Client: The target is a DUF6455 family protein from unclassified Cognatishimia: MPDRETLQKHVYLFDTMSEKLGHDMQQHTLDGDVSIDALTNAVVRCSQCGHADDCAAKLNAARNLSQPPAYCQNKALFKTL

The starting nanobody, with both chains numbered sequentially: QVQLVESGGGLVQAGGSLKVSCAASGRILSLYHMAWFRQAPGKEREFVSGITSDGSTLYADSVKGRFTISRDNTKNTVSLQMDSLKPEDTAVYYCAAIFVLYGLSSDEEDYDYWGQGTQVTVSS

The two are predicted to dock like this:
């Protein structure tokens, strides 16, 4: 399991990526579309991505995204939403 | 990254009631267990109450039966209803968050995010 600092960083990146793609993950959780386990797994997958700095730069530069970067470990998750 | 902001503190008479609230700036509050700690003048910060992401609660013995923690994941808020207040409840009350994979804890060192605190003063 990644260390705490890495997990904290990737919770932020995952949350921000979700928002830029137009997904309200908190609302998806309340609606039953996504489980808490699925979200924690998504954060762990995000933490295994070797492109955190590029991802952060893309998220900072874009108001919205139509799709995640090609390297995103959560592409499959975002497609199901 | 996650920012926590407490509100609702103030001056209240012994035996009275007060509700403090914590607003989280993050959008996925469901990924966090939340807790209230407090610090009285000259004392160490102590655990008051915690609530898991799915709503299970934990209370310090000194506040059981008087305080009620709740969370509203729609509004990304956590609240502490404090009834039957005593002068010894006087403290700065702090909201704290911990990622769910680490578990709810009564140990302040386990929490990653903290608010600035809100003052609660109970007069006799």
């Amino acid at each position: 399991m990644p260390d705490r600092e890495t997990l904290q960083k990737h919770v932020y990146l995952f949350d921000t990526m979700s928002e830029k793609l137009g997904h309200d993950m908190q609302q998806h959780t309340l609606d039953g579309d996504v489980s808490i386990d699925a979200l924690t797994n998504a954060v762990v997958r995000c933490s295994q991505c070797g492109h955190a700095d590029d991802c952060a730069a893309k998220l900072n530069a874009a108001r919205n995204l139509s799709q995640p970067p090609a390297y995103c470990q959560n592409k499959a998750l975002f497609k199901t939403l | 990254q996650v920012q926590l902001v407490e509100s609702g503190g103030g001056l209240v008479q012994a035996g009275g009631s007060l509700k403090v609230s914590c607003a989280a700036s993050g959008r996925i509050l469901s990924l966090y267990h939340m807790a209230w700690f407090r610090q009285a003048p000259g004392k160490e910060r102590e655990f008051v109450s915690g609530i898991t992401s799915d709503g299970s609660t934990l209370y310090a013995d000194s506040v059981k039966g008087r305080f009620t923690i709740s969370r509203d994941n729609t509004k990304n808020t956590v609240s502490l209803q404090m009834d039957s207040l005593k002068p010894e409840d006087t403290a700065v009350y702090y909201c704290a968050a911990i990622f769910v994979l680490y578990g709810l804890s009564s140990d302040e060192e386990d929490y990653d995010y903290w608010g600035q605190g809100t003052q609660v003063t109970v007069s006799s």

Consultant: All structures and binding effects here are computed, not measured.

Client: What does the first candidate, Ile28Thr/Phe99Glu in the nanobody, do?

Consultant: Ile28, in CDR1, rests against the target's Phe14, Asp15 and Met25, while Phe99, in CDR3, covers its Leu7, Val11 and Val43. The pair is predicted to be harmful. Thr28 hydrogen-bonds to target Asp15 and Glu99 meets Gln8 and Val11, but polar groups probably replace the lost hydrophobic packing poorly.

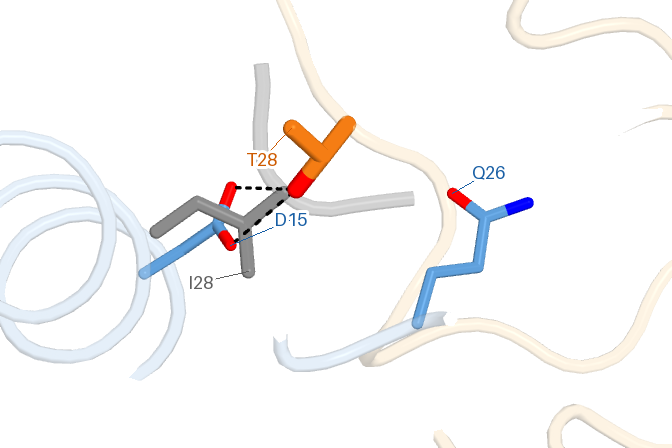
Ile28Thr near target Asp15 and Gln26, with the old binder overlaid on the new pose; old side chains are gray, new ones orange and target residues blue. Throughout, dashed lines are the polar contacts of just the one model drawn; the text counts only contacts that most of the models share.

Client: And Ile28Leu/Phe99Met?

Consultant: These replace the same two hydrophobic anchors. By the model, this candidate is more likely to bind, and it becomes the baseline. Leu28 keeps isoleucine's partners and adds target Val11, perhaps because its later branch reaches farther. Met99 retains only Leu7, though the binder's Leu101 gains Leu7 and Val44.

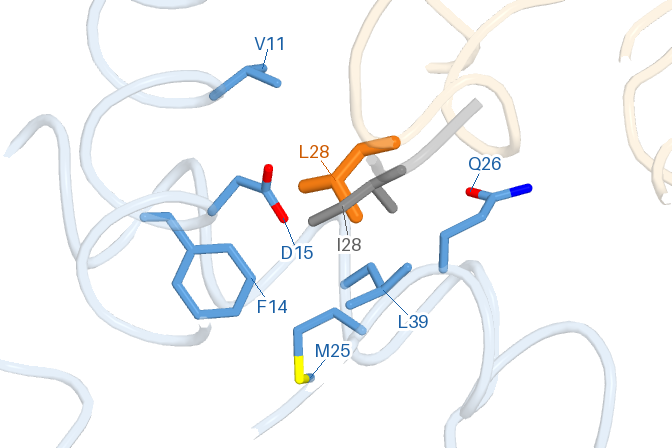
Ile28Leu with target Val11, Phe14, Asp15, Met25, Gln26 and Leu39.

Client: What about Arg27Lys/Leu28Val?

Consultant: Arg27, in CDR1, forms salt bridges with target Asp15 and Glu19, beside Leu28's hydrophobic patch. The prediction is harmful. Lys27 bridges only to Glu19 and Val28 touches only Asp15, so both seem to lack the necessary reach.

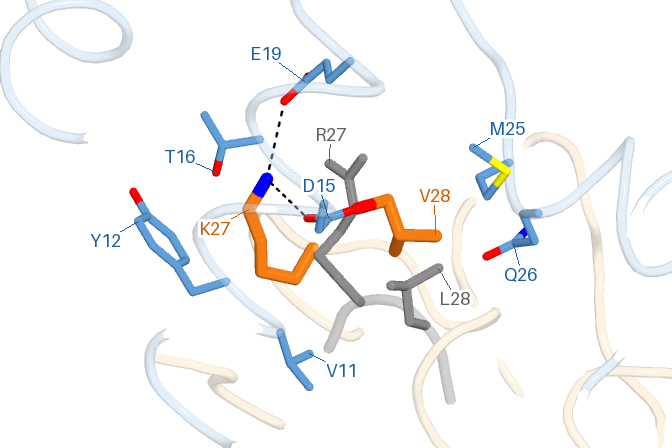
Arg27Lys/Leu28Val with target Val11, Asp15, Glu19 and Met25.

Client: How does Ser30Val/Leu31Phe fare?

Consultant: In CDR1, Ser30 hydrogen-bonds to target Gln26, and Leu31 touches Val11 and Leu39. The candidate is less likely to bind, by the model. Val30 loses those hydrogen bonds. Phe31 spreads onto target Phe14, Asp15 and Val43, but Leu28 loses Val11, Phe14 and Met25, suggesting that the ring crowds its neighbor out.

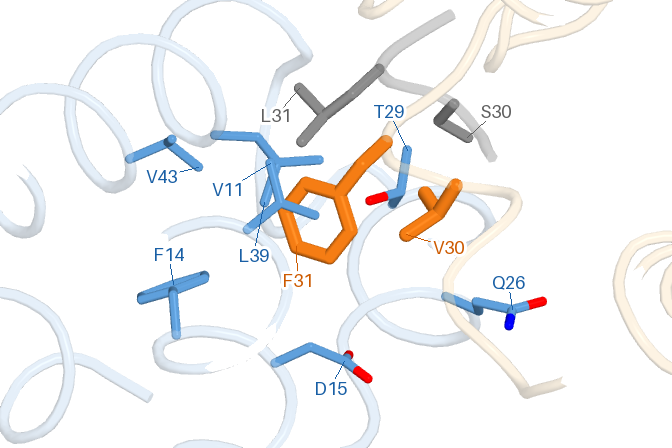
Ser30Val/Leu31Phe with target Val11, Phe14, Gln26 and Leu39.

Client: Next is Ser30Ile/Tyr102Phe.

Consultant: Ser30 holds target Gln26 and touches Thr29; Tyr102, in CDR3, lies on Arg4 and Leu7 and hydrogen-bonds to Arg4's backbone. Together the swaps are predicted to be helpful, so both enter the baseline. Ile30 keeps the backbone bond to Gln26 and reaches Ile36, Phe102 preserves the ring's packing, and framework Asn73 and Asn76 bond to Gln26. These gains plausibly outweigh two lost hydroxyls.

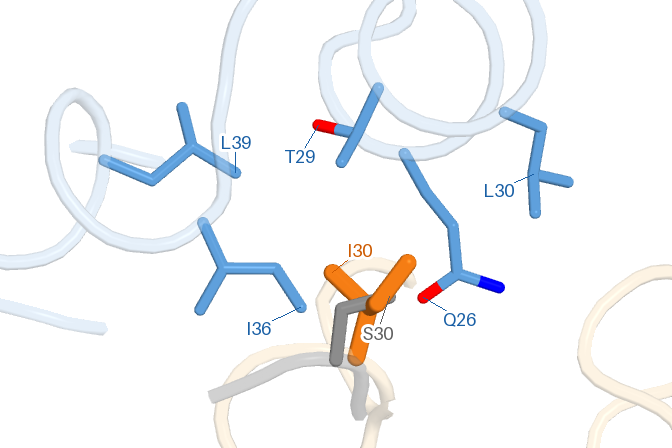
Ser30Ile with target Gln26, Thr29, Leu30, Ile36 and Leu39.

Client: What happens with Leu28Pro/Tyr113Pro?

Consultant: Leu28 now contacts target Phe14, Asp15, Met25 and Gln26, and Tyr113, in CDR3, hydrogen-bonds to Gln8. The model makes binding far less likely. Pro28 keeps only Asp15, Pro113 has no stable partner, and binder Asp112 loses its salt bridge to Arg4. Proline may also distort both loops.

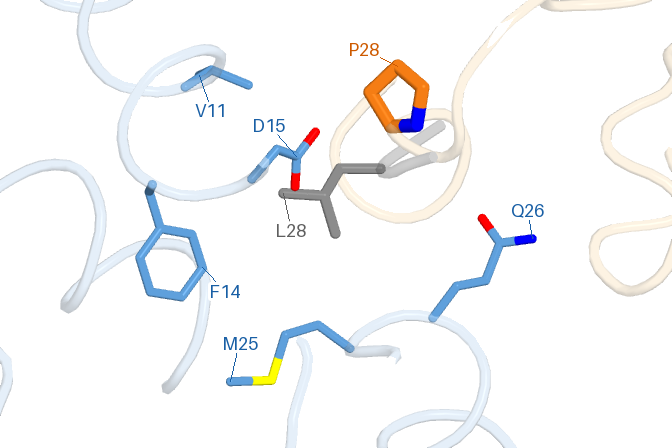
Leu28Pro with target Val11, Phe14, Asp15, Met25 and Gln26.

Client: And Arg27Val/Leu31Gly?

Consultant: Arg27 pairs with target Asp15, and Leu31 sits against Val11 and Leu39. This is predicted to be very harmful. No reliable binding arrangement emerges, so I can only infer that removing a charge and a hydrophobic anchor together costs too much.

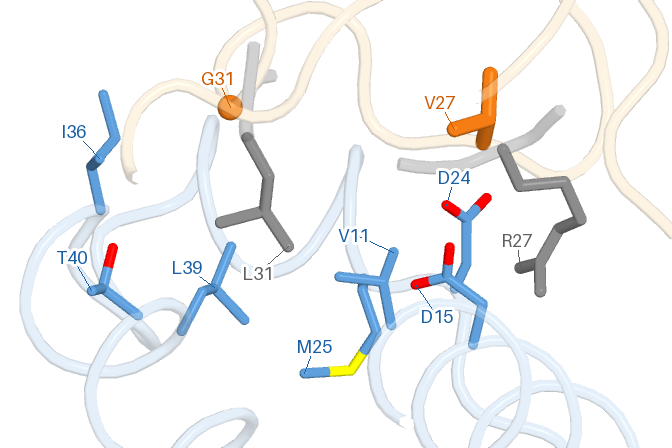
Arg27Val/Leu31Gly with target Val11, Asp15, Leu39 and Thr40.

Client: What do you expect from Ile30Gln/Leu31Trp?

Consultant: Ile30 touches target Gln26 and Ile36, next to Leu31 on Val11 and Leu39. Binding is much less likely, by the model. Both new residues hydrogen-bond to Asp15, and Trp31 adds Phe14 and Val43. However, position 30 leaves Ile36 and Leu28 loses Met25 and Gln26, again suggesting crowding by a large ring.

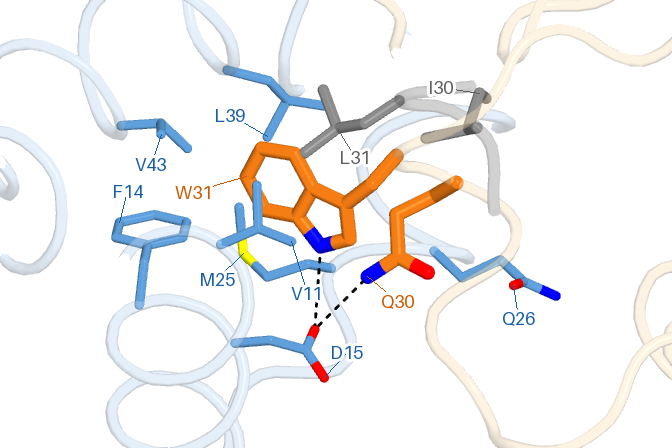
Ile30Gln/Leu31Trp with target Phe14, Asp15, Gln26 and Leu39.

Client: How about Tyr32Phe/Ile98Leu?

Consultant: Tyr32, in CDR1, hydrogen-bonds to target Gln8, while Ile98, in CDR3, only grazes Arg4. The predicted effect is harmful. Leu98 remains marginal, and Phe32 meets Val11 instead of Gln8. Binder residues 28, 30 and 31 each lose a contact, so the hydroxyl may help position the loop.

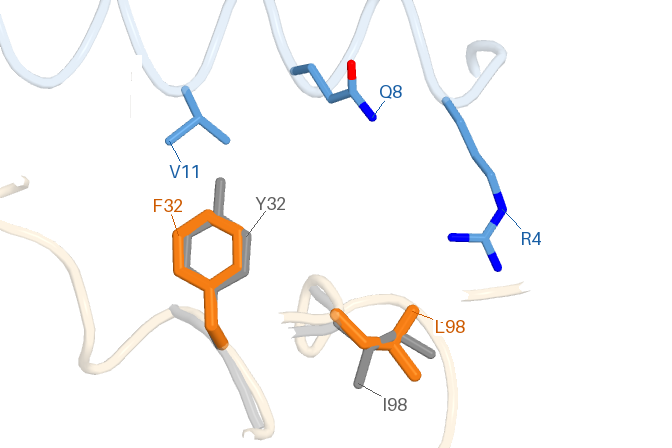
Tyr32Phe/Ile98Leu with target Arg4, Gln8 and Val11.

Client: And Ile30Ser/Met99Phe?

Consultant: Both restore starting residues, replacing Ile30 on target Gln26 and Ile36, and Met99 on Leu7 and Gln8. The reversal is predicted to be strongly harmful. Ser30 bonds to Gln26 but misses Ile36. Phe99 regains Val11 and Val43, yet may displace the binder's Leu31 and Leu101, which lose Val11 and Leu7 respectively.

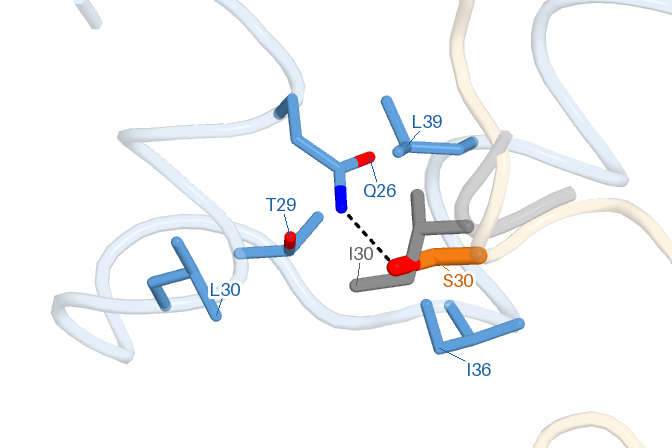
Ile30Ser with target Gln26, Thr29, Leu30, Ile36 and Leu39.

Client: What does Leu29Val/Leu31Val do?

Consultant: Leu29, in CDR1, bonds to target Gln26 through its backbone, and Leu31 contacts Val11 and Leu39. This candidate is more likely to bind, by the model, and is the new baseline. Val29 preserves the bond, Val31 settles on Leu39 and Thr40, and Arg27 gains Tyr12 and Thr16. Smaller side chains may let the loop seat more closely.

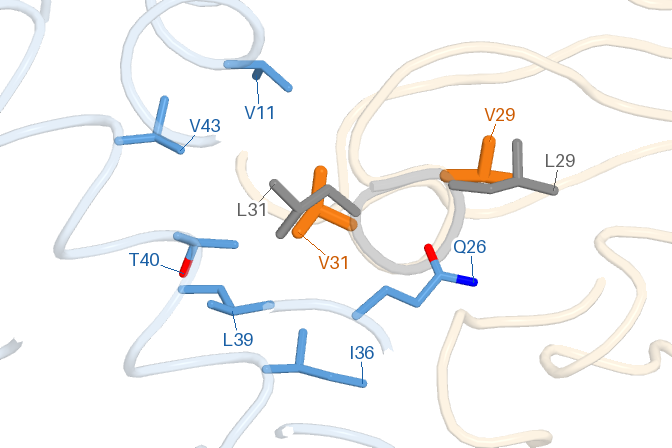
Leu29Val/Leu31Val with target Val11, Gln26, Leu39 and Thr40.

Client: Then Arg27Asn/Leu28Phe?

Consultant: Arg27 now bridges to target Asp15 and Glu19 and hydrogen-bonds to Thr16; Leu28 touches Val11, Phe14, Asp15, Met25 and Gln26. The swaps are predicted to be very harmful. Phe28 keeps most of that packing, but neutral Asn27 trades the salt bridges for a hydrogen bond to Asp15, making lost charge a plausible cause.

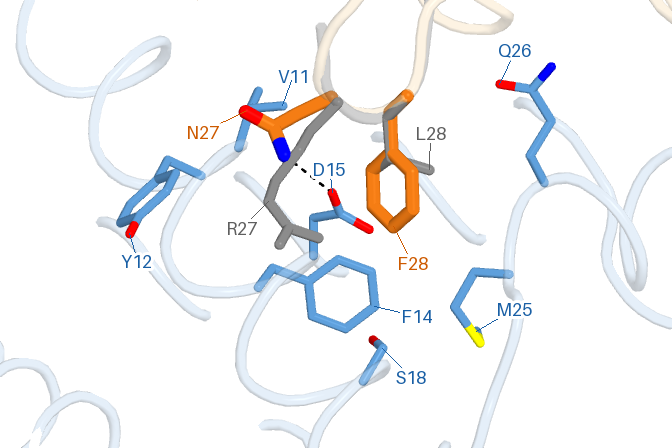
Arg27Asn/Leu28Phe with target Tyr12, Phe14, Asp15 and Met25.

Client: And Arg27Trp/Leu28Ile?

Consultant: The same salt bridges and hydrophobic patch are involved. By the model, the candidate is far less likely to bind. Trp27 lies on target Val11 and Tyr12, and Ile28 keeps only Phe14 and Asp15. Aromatic bulk apparently cannot stand in for charge pairing.

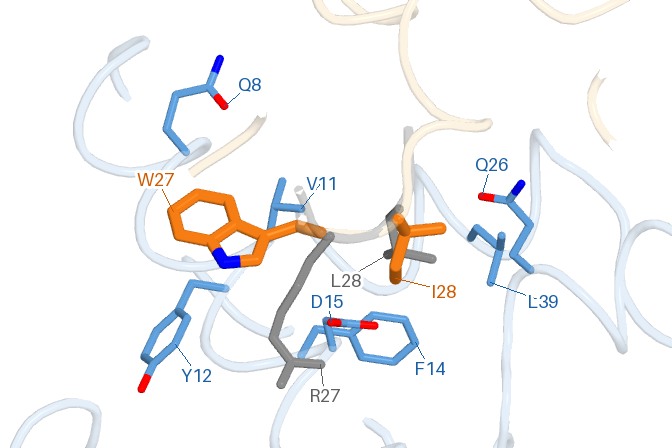
Arg27Trp/Leu28Ile with target Val11, Tyr12, Phe14 and Asp15.

Client: What about Leu28Val/Asp54Phe?

Consultant: Leu28 spans the target from Val11 to Gln26, whereas Asp54, in CDR2, just brushes Ile36. The prediction is strongly harmful. Phe54 does rest on Ile36, but Val28 again reaches only Asp15, and Arg27 loses Tyr12 and Thr16. A peripheral gain probably cannot repay that central loss.

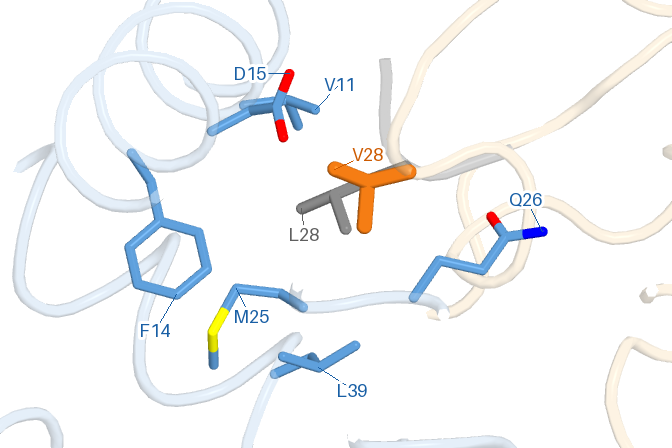
Leu28Val with target Val11, Phe14, Asp15, Met25 and Gln26.

Client: How does Leu28Trp/Val29Ile fare?

Consultant: Leu28 fills its patch around target Phe14 and Met25, and Val29's backbone holds Gln26. Binding becomes much less likely, by the model. Trp28 touches only Gln26, Ile29 has no lasting contact, and Tyr113 releases Gln8. The added bulk probably shifts the binder.

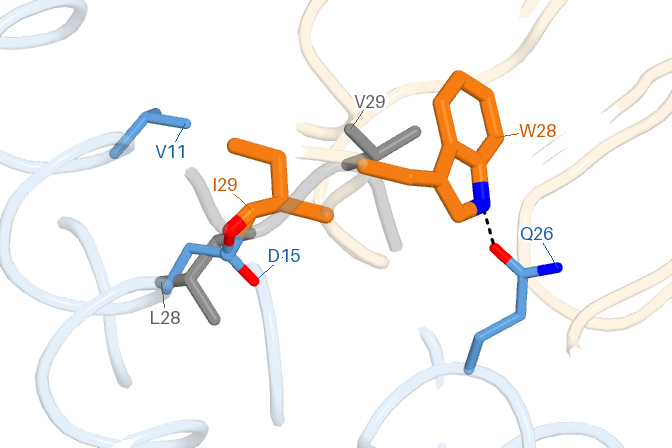
Leu28Trp/Val29Ile near target Val11, Asp15 and Gln26, with the old binder overlaid on the new pose.

Client: And Ser53Arg/Leu101Asn?

Consultant: Ser53, in CDR2, scarcely reaches target Ile36, while Leu101, in CDR3, nestles against Leu7, Thr40 and Val44. This pair is predicted to be very harmful. Arg53 gains Ile36 and a salt bridge to Asp37, but Asn101 touches only Met1. An amide likely suits leucine's largely hydrophobic site poorly.

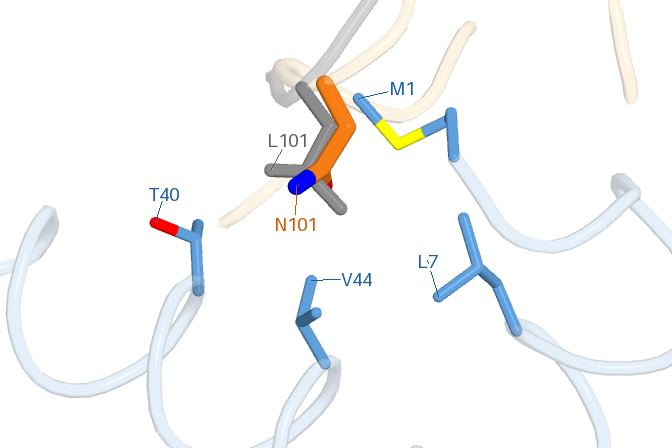
Leu101Asn with target Met1, Leu7, Thr40 and Val44.

Client: Which design is best overall?

Consultant: The baseline carrying Ile28Leu/Leu29Val/Ser30Ile/Leu31Val/Phe99Met/Tyr102Phe. By the model, it is far more likely to bind than the start, with a confidently predicted interface.

Its sequence is: QVQLVESGGGLVQAGGSLKVSCAASGRLVIVYHMAWFRQAPGKEREFVSGITSDGSTLYADSVKGRFTISRDNTKNTVSLQMDSLKPEDTAVYYCAAIMVLFGLSSDEEDYDYWGQGTQVTVSS

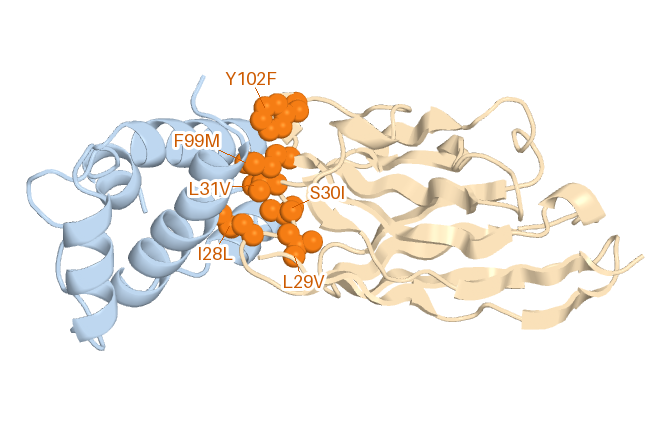
The final complex, with the target pale blue, the binder pale orange and side chains that differ from the start as orange spheres.

Client: So what does this target want from a binder?

Consultant: The swaps come in pairs, so individual preferences are inferred. In CDR1, the predictions favor arginine at 27 for the target's Asp15 and Glu19, and leucine at 28 for its Val11, Phe14 and Met25. They favor compact valines at 29 and 31 and isoleucine at 30, reaching target Ile36, with backbone bonds and framework asparagines holding Gln26.

In CDR3, they favor hydrophobic Met99, Leu101 and Phe102 around target Leu7, with Asp112 and Tyr113 engaging Arg4 and Gln8. Keep the binder's Tyr32 too. Avoid losing the charge at 27, shortening 28, placing large rings at 28 or 31, introducing prolines, or trading central hydrophobic packing for polar or peripheral contacts.